# Designing a minibinder against an EthD domain protein

Our target was an EthD domain-containing protein from Pseudomonadota, or possibly one domain of it. The site was a mostly helical, largely nonpolar surface, bordered by a loop and a strand.

Here is the target: MVKVCGNYRWKDGARFDQVYYRTEHMRITRELLLPLGLQRLESDETQSAGEPKPGAIVASSNAYFLSLAAAQAALTLAGAKLLVDVPNFTDINPEIHVCAVTRQYHVGE

And here is the 90-residue starting minibinder: MKIKEKEFKKKAKKFKKEIKKKLIKKGILTKEELKNNLSVDVEYVKTKNGKLKIKVSFIYTLGTKSNPNILYIPFYFDSFDDLDDFLELV

Structure prediction before any mutation:
Amino acid sequence: MVKVCGNYRWKDGARFDQVYYRTEHMRITRELLLPLGLQRLESDETQSAGEPKPGAIVASSNAYFLSLAAAQAALTLAGAKLLVDVPNFTDINPEIHVCAVTRQYHVGE
Amino acid sequence: MKIKEKEFKKKAKKFKKEIKKKLIKKGILTKEELKNNLSVDVEYVKTKNGKLKIKVSFIYTLGTKSNPNILYIPFYFDSFDDLDDFLELV
């Protein structure tokens, strides 16, 4: 299992629309990635009491694929269309990491 | 993988040409977008263990020069044969 992780790090004066991100952007991402082998898609919103500090992750996503090759092909084929949507919710450039999932534990297994 | 610089440049140029051709054929990017909005870099890199890998970077850029939206995606391969396998999968 391989995951593609996208992180959005806060900067002074940034804009991040959490509602658009978790609704519209995730819908677009799912539609683009499902035919390319997407197995699971998650989005995260950092919980905090105040304005984020510069460098703090305010939002992230994880897209799961069966293999490194599948994740690489999916990013290559979908990257431009995903980037087109980013200005609709943020002026933060995402940080992309492709990770091997080395261990997963599920309660009750 | 240790190949001559001339052979590396030839294989890297071929890969860049082929991947861009596939992106146009699949309707992912127009010829205009590929020219203006995508950069593909291919270079040898060393890992911290001293192992030689081929780094392929896809750099998508939209917006203005003063406010660019950038998506930077680096991939790492052991050989040009692995790049050929990647091309077939795309």

Every structure and binding effect I describe was computed, not measured.

At the start, the binder's second and third strands and its third helix lay against the target from A69 to P87, with the third strand also reaching target N93 and I96. Each mutant was made from the working design, meaning the best binder so far, and compared with it. All mutations were in the binder.

1. We evaluated I70E, and this mutant was predicted to bind more weakly than the working design. Either residue at this third-strand position made a backbone hydrogen bond to target N93, so the contacts offered no explanation. Perhaps branched isoleucine supported the strand better.

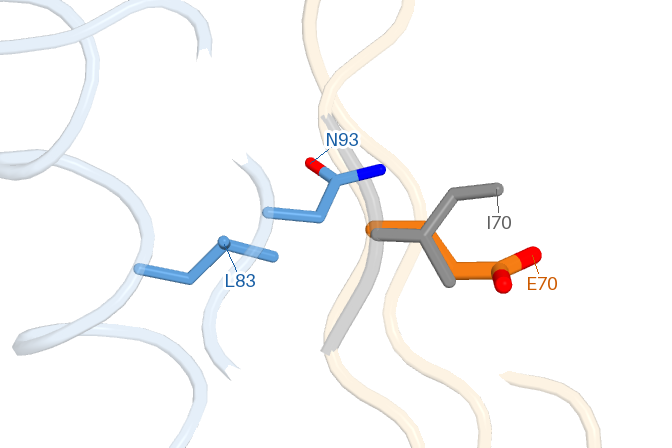
I70E is shown near target L83 and N93, with the old side chain gray, the new one orange and target residues blue. These views use one predicted model apiece and draw its polar contacts as dashes; the description keeps to bonds found in a majority of the models.

2. So, N69W versus the working design: predicted binding was about the same. On the third strand, asparagine had touched target P87. Tryptophan also reached target V86 and D91 and hydrogen-bonded to the backbone of T90. That wider footprint brought no clear benefit, and asparagine stayed.

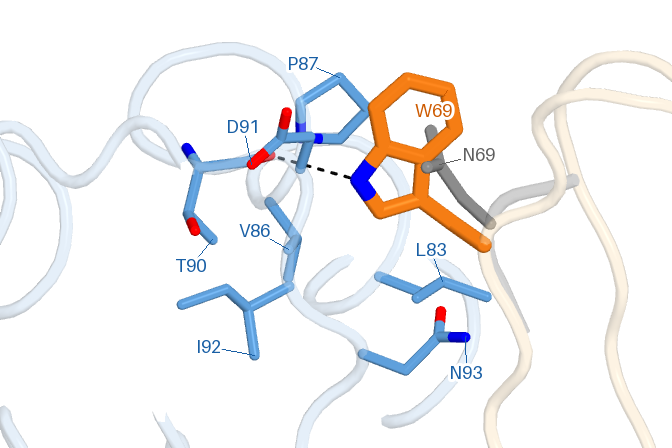
N69W is shown with target L83, V86, P87, T90 and D91.

3. We assessed I73W, and its predicted binding fell far below the working design's. This third-strand side chain kept target L75 and added I96. Meanwhile, binder Y60 gained target L83 but lost its hydrogen bond to the target's T76 backbone. The bulky indole may have pushed the interface out of position.

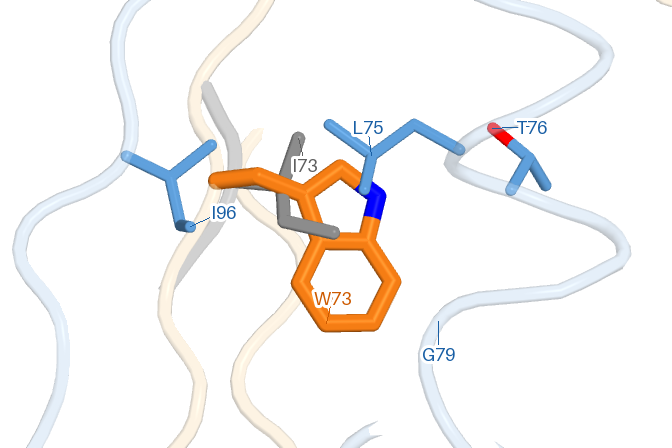
I73W is shown with target L75, T76, G79 and I96.

4. After Y60Q, the binder showed a large loss in predicted affinity. From the second strand, tyrosine had hydrogen-bonded to the backbone of target T76 and rested against A80. With glutamine, the complex could not be modelled reliably, suggesting that a smaller polar side chain could not replace the ring.

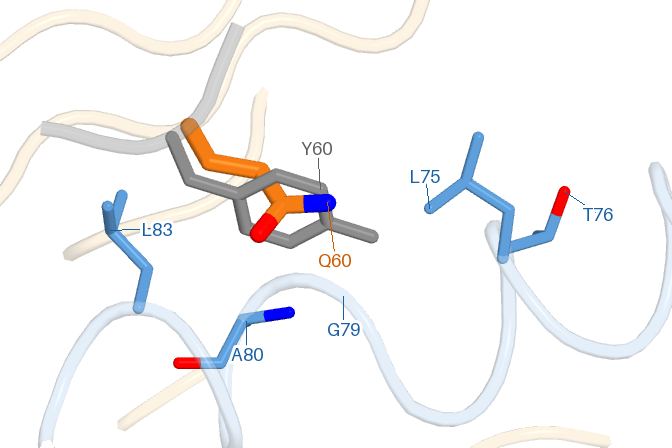
Y60Q is shown with target T76, G79 and A80.

5. For L23A, predicted affinity dropped sharply. This first-helix leucine had only grazed target T76 and L77, yet the mutant had no dependable placement on the target. Such light contacts hardly explained the loss; leucine may have supported the binder's own fold.

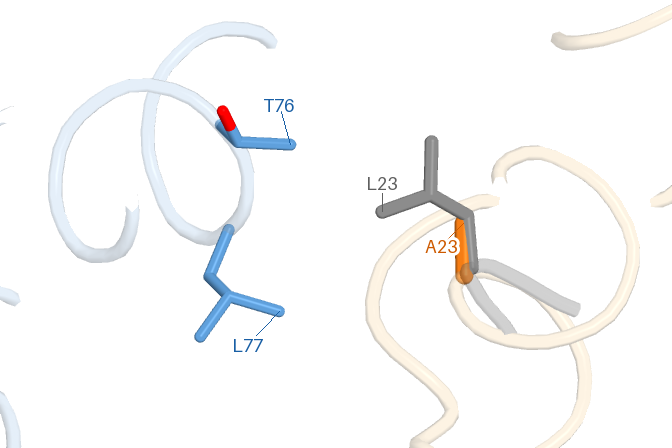
L23A is overlaid on the earlier design's pose, beside target T76 and L77.

6. With I28A in place, the working design was outperformed in predicted binding. The smaller loop residue still touched target L77. Binder L23 now settled against target T76 and L77, and binder G27 made a backbone hydrogen bond to target K81. Trimming the side chain probably let this region sit closer. I28A was carried forward.

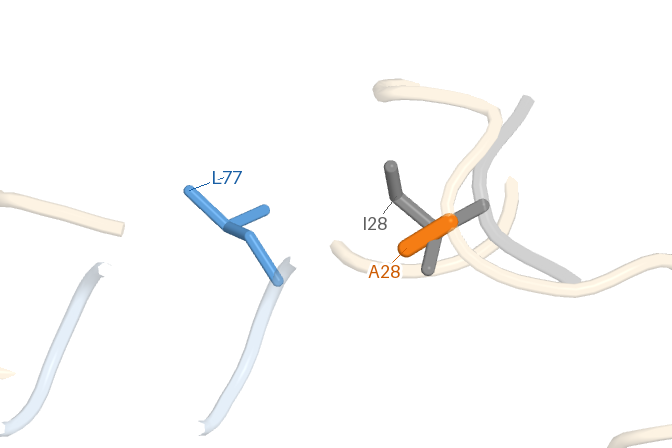
I28A is shown beside target L77.

7. We evaluated K51E, which was predicted to bind about as strongly as the new working design. Neither side chain at this second-strand position made lasting contact with the target, which probably explained why reversing the charge mattered so little. Lysine stayed.

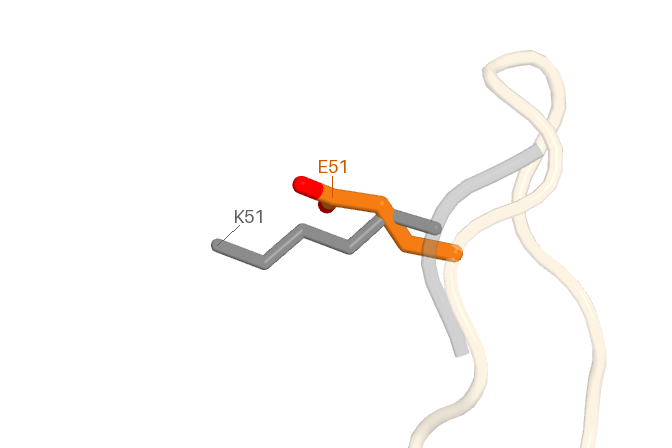
K51E is shown with no target residue close enough to draw.

8. So, F77V against the working design: the mutant was predicted to bind more weakly. The third-strand phenylalanine had leaned on target Q72, whereas valine made no steady contact. Binder F75 also lost target L75, suggesting that the larger side chain had helped position its neighbour.

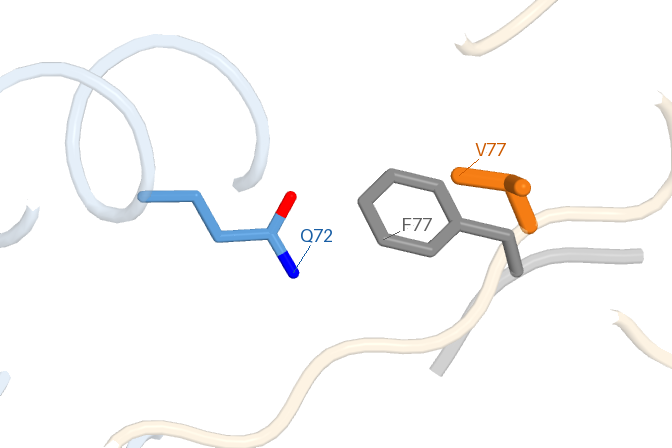
F77V is shown beside target Q72.

9. We assessed Y72N, and in the prediction it greatly underperformed the working design. This third-strand tyrosine had only brushed target I96. Asparagine lost that touch, and binder N69 lost target P87. The ring may have braced the strand, since its direct contact seemed too slight to explain the drop.

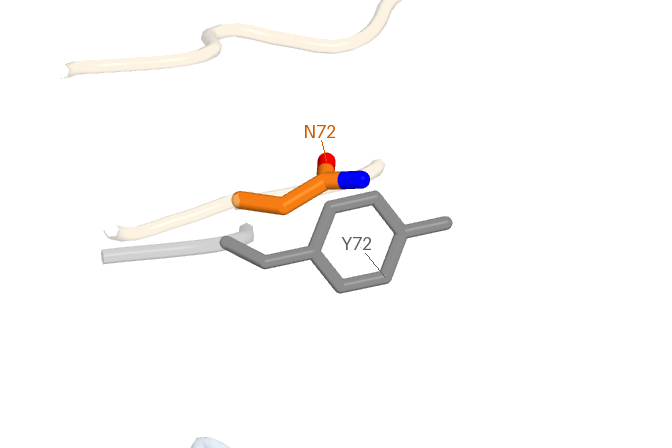
Y72N is shown with no target residue close enough to draw.

10. After Y76I, predicted affinity was roughly level with the working design's. Both side chains merely skimmed target Q72 from the third strand, and both are generally comfortable in strands. The ring seemed dispensable here, but the mutation was not kept.

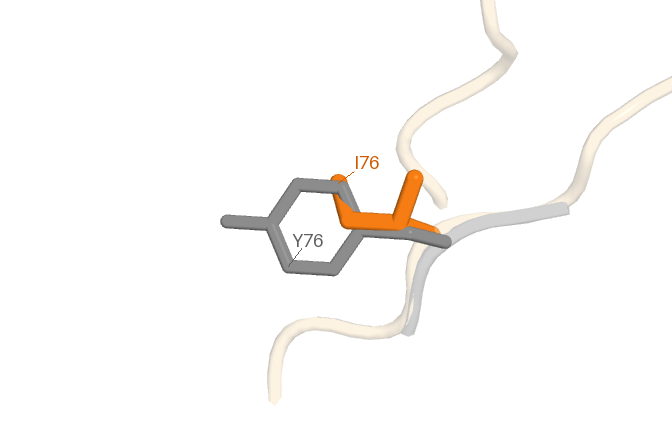
Y76I is shown with no target residue close enough to draw.

11. Mutant Y60W gave a loss in predicted affinity. Tryptophan lay against target G79 and A80 as tyrosine had, but lacked the hydrogen bond to the T76 backbone. A new bond from binder N69 to the backbone of target L83 did not rescue it. Apparently tyrosine's hydroxyl mattered along with its ring.

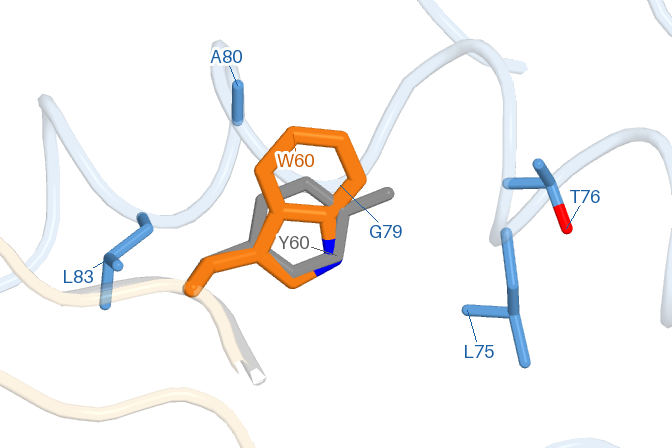
Y60W is shown with target T76, G79, A80 and L83.

12. With I70M in place, the working design remained the better predicted binder. The backbone hydrogen bond to target N93 persisted, and binder Y60 gained target L83, so the contacts again left the loss unexplained. Methionine and glutamate both lack isoleucine's beta branch, which may have steadied the strand.

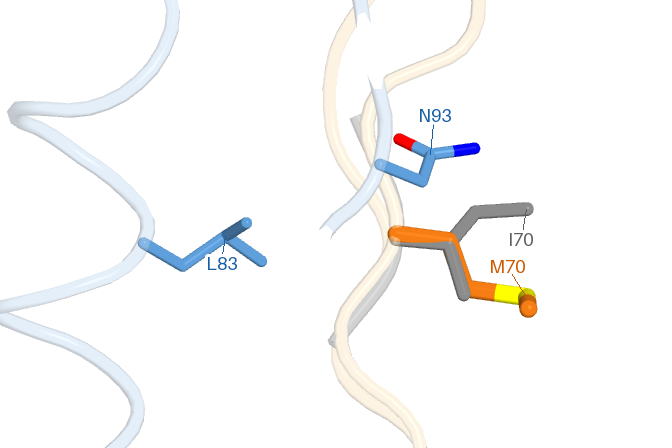
I70M is shown with target L83 and N93.

13. We evaluated I73L, and this mutant was predicted to bind more strongly than the working design. Leucine kept target L75 and added I96, although binder F77 eased away from target Q72. Tryptophan had reached I96 too, but leucine did so without costing binder Y60 its hydrogen bond, suggesting a better fit. I73L joined I28A in the working design.

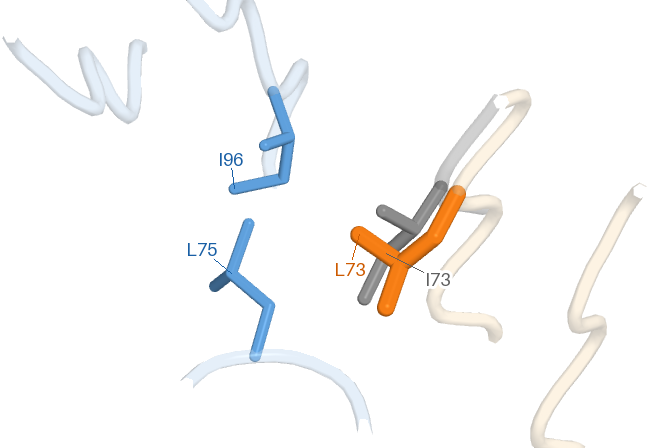
I73L is shown with target L75 and I96.

14. So, L62T versus the working design: they were predicted to bind about equally. On the second strand, leucine had covered target L83 and V84, while threonine only grazed L83. Those nonpolar contacts apparently contributed little. Leucine stayed.

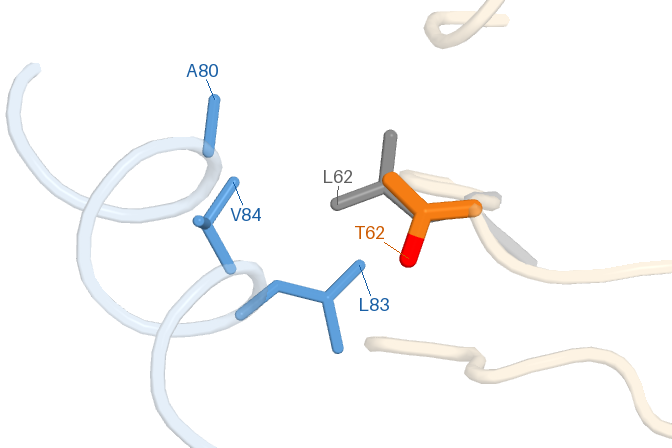
L62T is shown with target A80, L83 and V84.

15. We assessed Y60Q on this updated working design, and predicted binding was far weaker. Glutamine touched target A80 and hydrogen-bonded to its backbone, but gave up G79 and the T76 bond. Binder N69 also lost target P87, and binder L73 lost target I96. Tyrosine seemed to hold the surrounding interface in place.

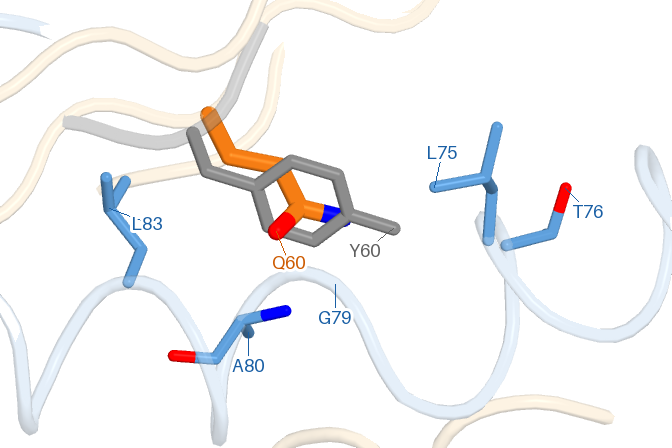
Y60Q is shown with target T76, G79 and A80.

16. After N67K, predicted affinity was essentially unchanged. Neither asparagine nor lysine steadily engaged the target from this loop, so the added positive charge presumably had no partner there. The mutation was not kept.

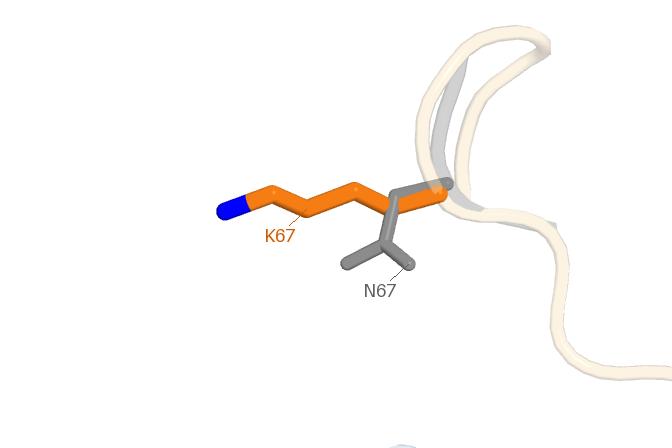
N67K is shown with no target residue close enough to draw.

17. For F77S, the prediction was a large loss of affinity. By now phenylalanine only brushed target Q72, and serine made no lasting contact. Binder N69 gained a hydrogen bond to the backbone of target L83, but binder F75 lost target L75, just as with valine. Again, the ring probably served as structural support.

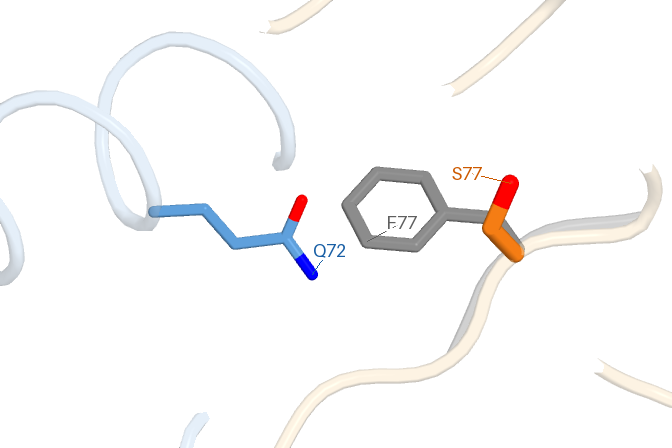
F77S is shown beside target Q72.

18. With F86K in place, predicted binding fell short of the working design's. From the third helix, phenylalanine had covered target Q72, A73 and T76; lysine met L68 and A69 instead. Binder L89 lost target A73, while binder N69, F77 and V90 gained contacts. A flexible, charged chain seemed a poor substitute for that broad ring.

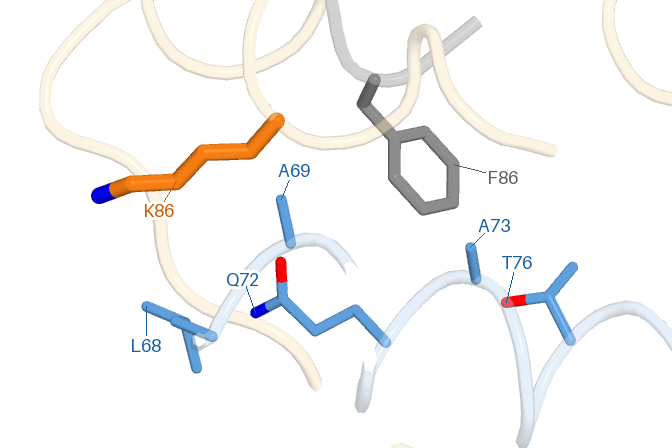
F86K is shown with target L68, A69, Q72, A73 and T76.

19. We evaluated L73N, which was predicted to bind more weakly than the working design. Asparagine kept target L75 but lost I96. Binder Y60 also lost target G79, and binder N69 lost target L83 and P87. A polar amide was probably ill suited to this greasy patch.

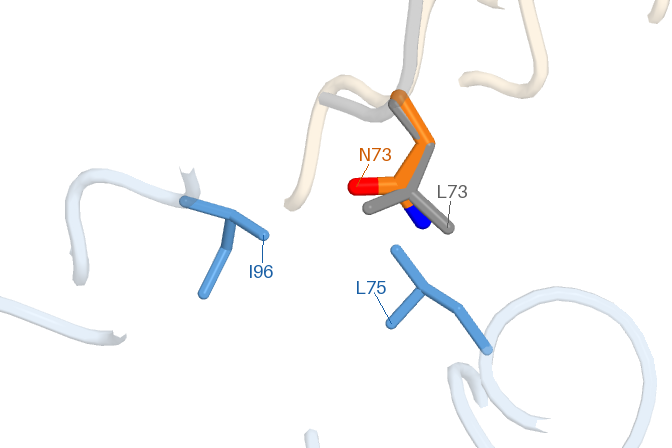
L73N is shown with target L75 and I96.

The best design overall therefore carried I28A and I73L. It was predicted to bind better than the start, and its interface was modelled with confidence.

Here is its sequence: MKIKEKEFKKKAKKFKKEIKKKLIKKGALTKEELKNNLSVDVEYVKTKNGKLKIKVSFIYTLGTKSNPNILYLPFYFDSFDDLDDFLELV

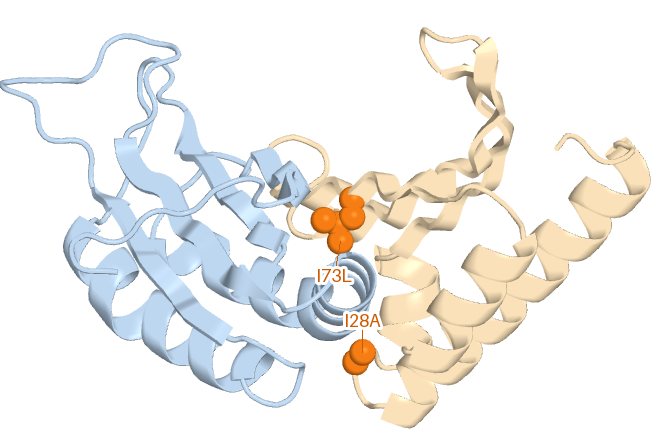
The final complex is shown with the target pale blue, the binder pale orange and the I28A and I73L side chains as orange spheres.

So what did this target want from a binder? The predictions favored nonpolar cover over its helical surface, secured by hydrogen bonds involving backbone atoms. At binder position 60 they favored tyrosine, lying over target G79 and A80 and bonding to T76. At binder 73 they favored leucine, bridging target L75 and I96, and at binder 86 phenylalanine, across target Q72, A73 and T76. Beside target L77, a small alanine at binder 28 did better than isoleucine.

They also favored keeping binder L23, I70, Y72 and F77, whose side chains probably supported the interface from behind. The things to avoid were shrinking or unbranching those supports, replacing binder Y60, putting a very bulky or polar residue at 73, and putting lysine at 86. The mutations tried at binder 51, 62, 67, 69 and 76 made little predicted difference, even when they added contacts.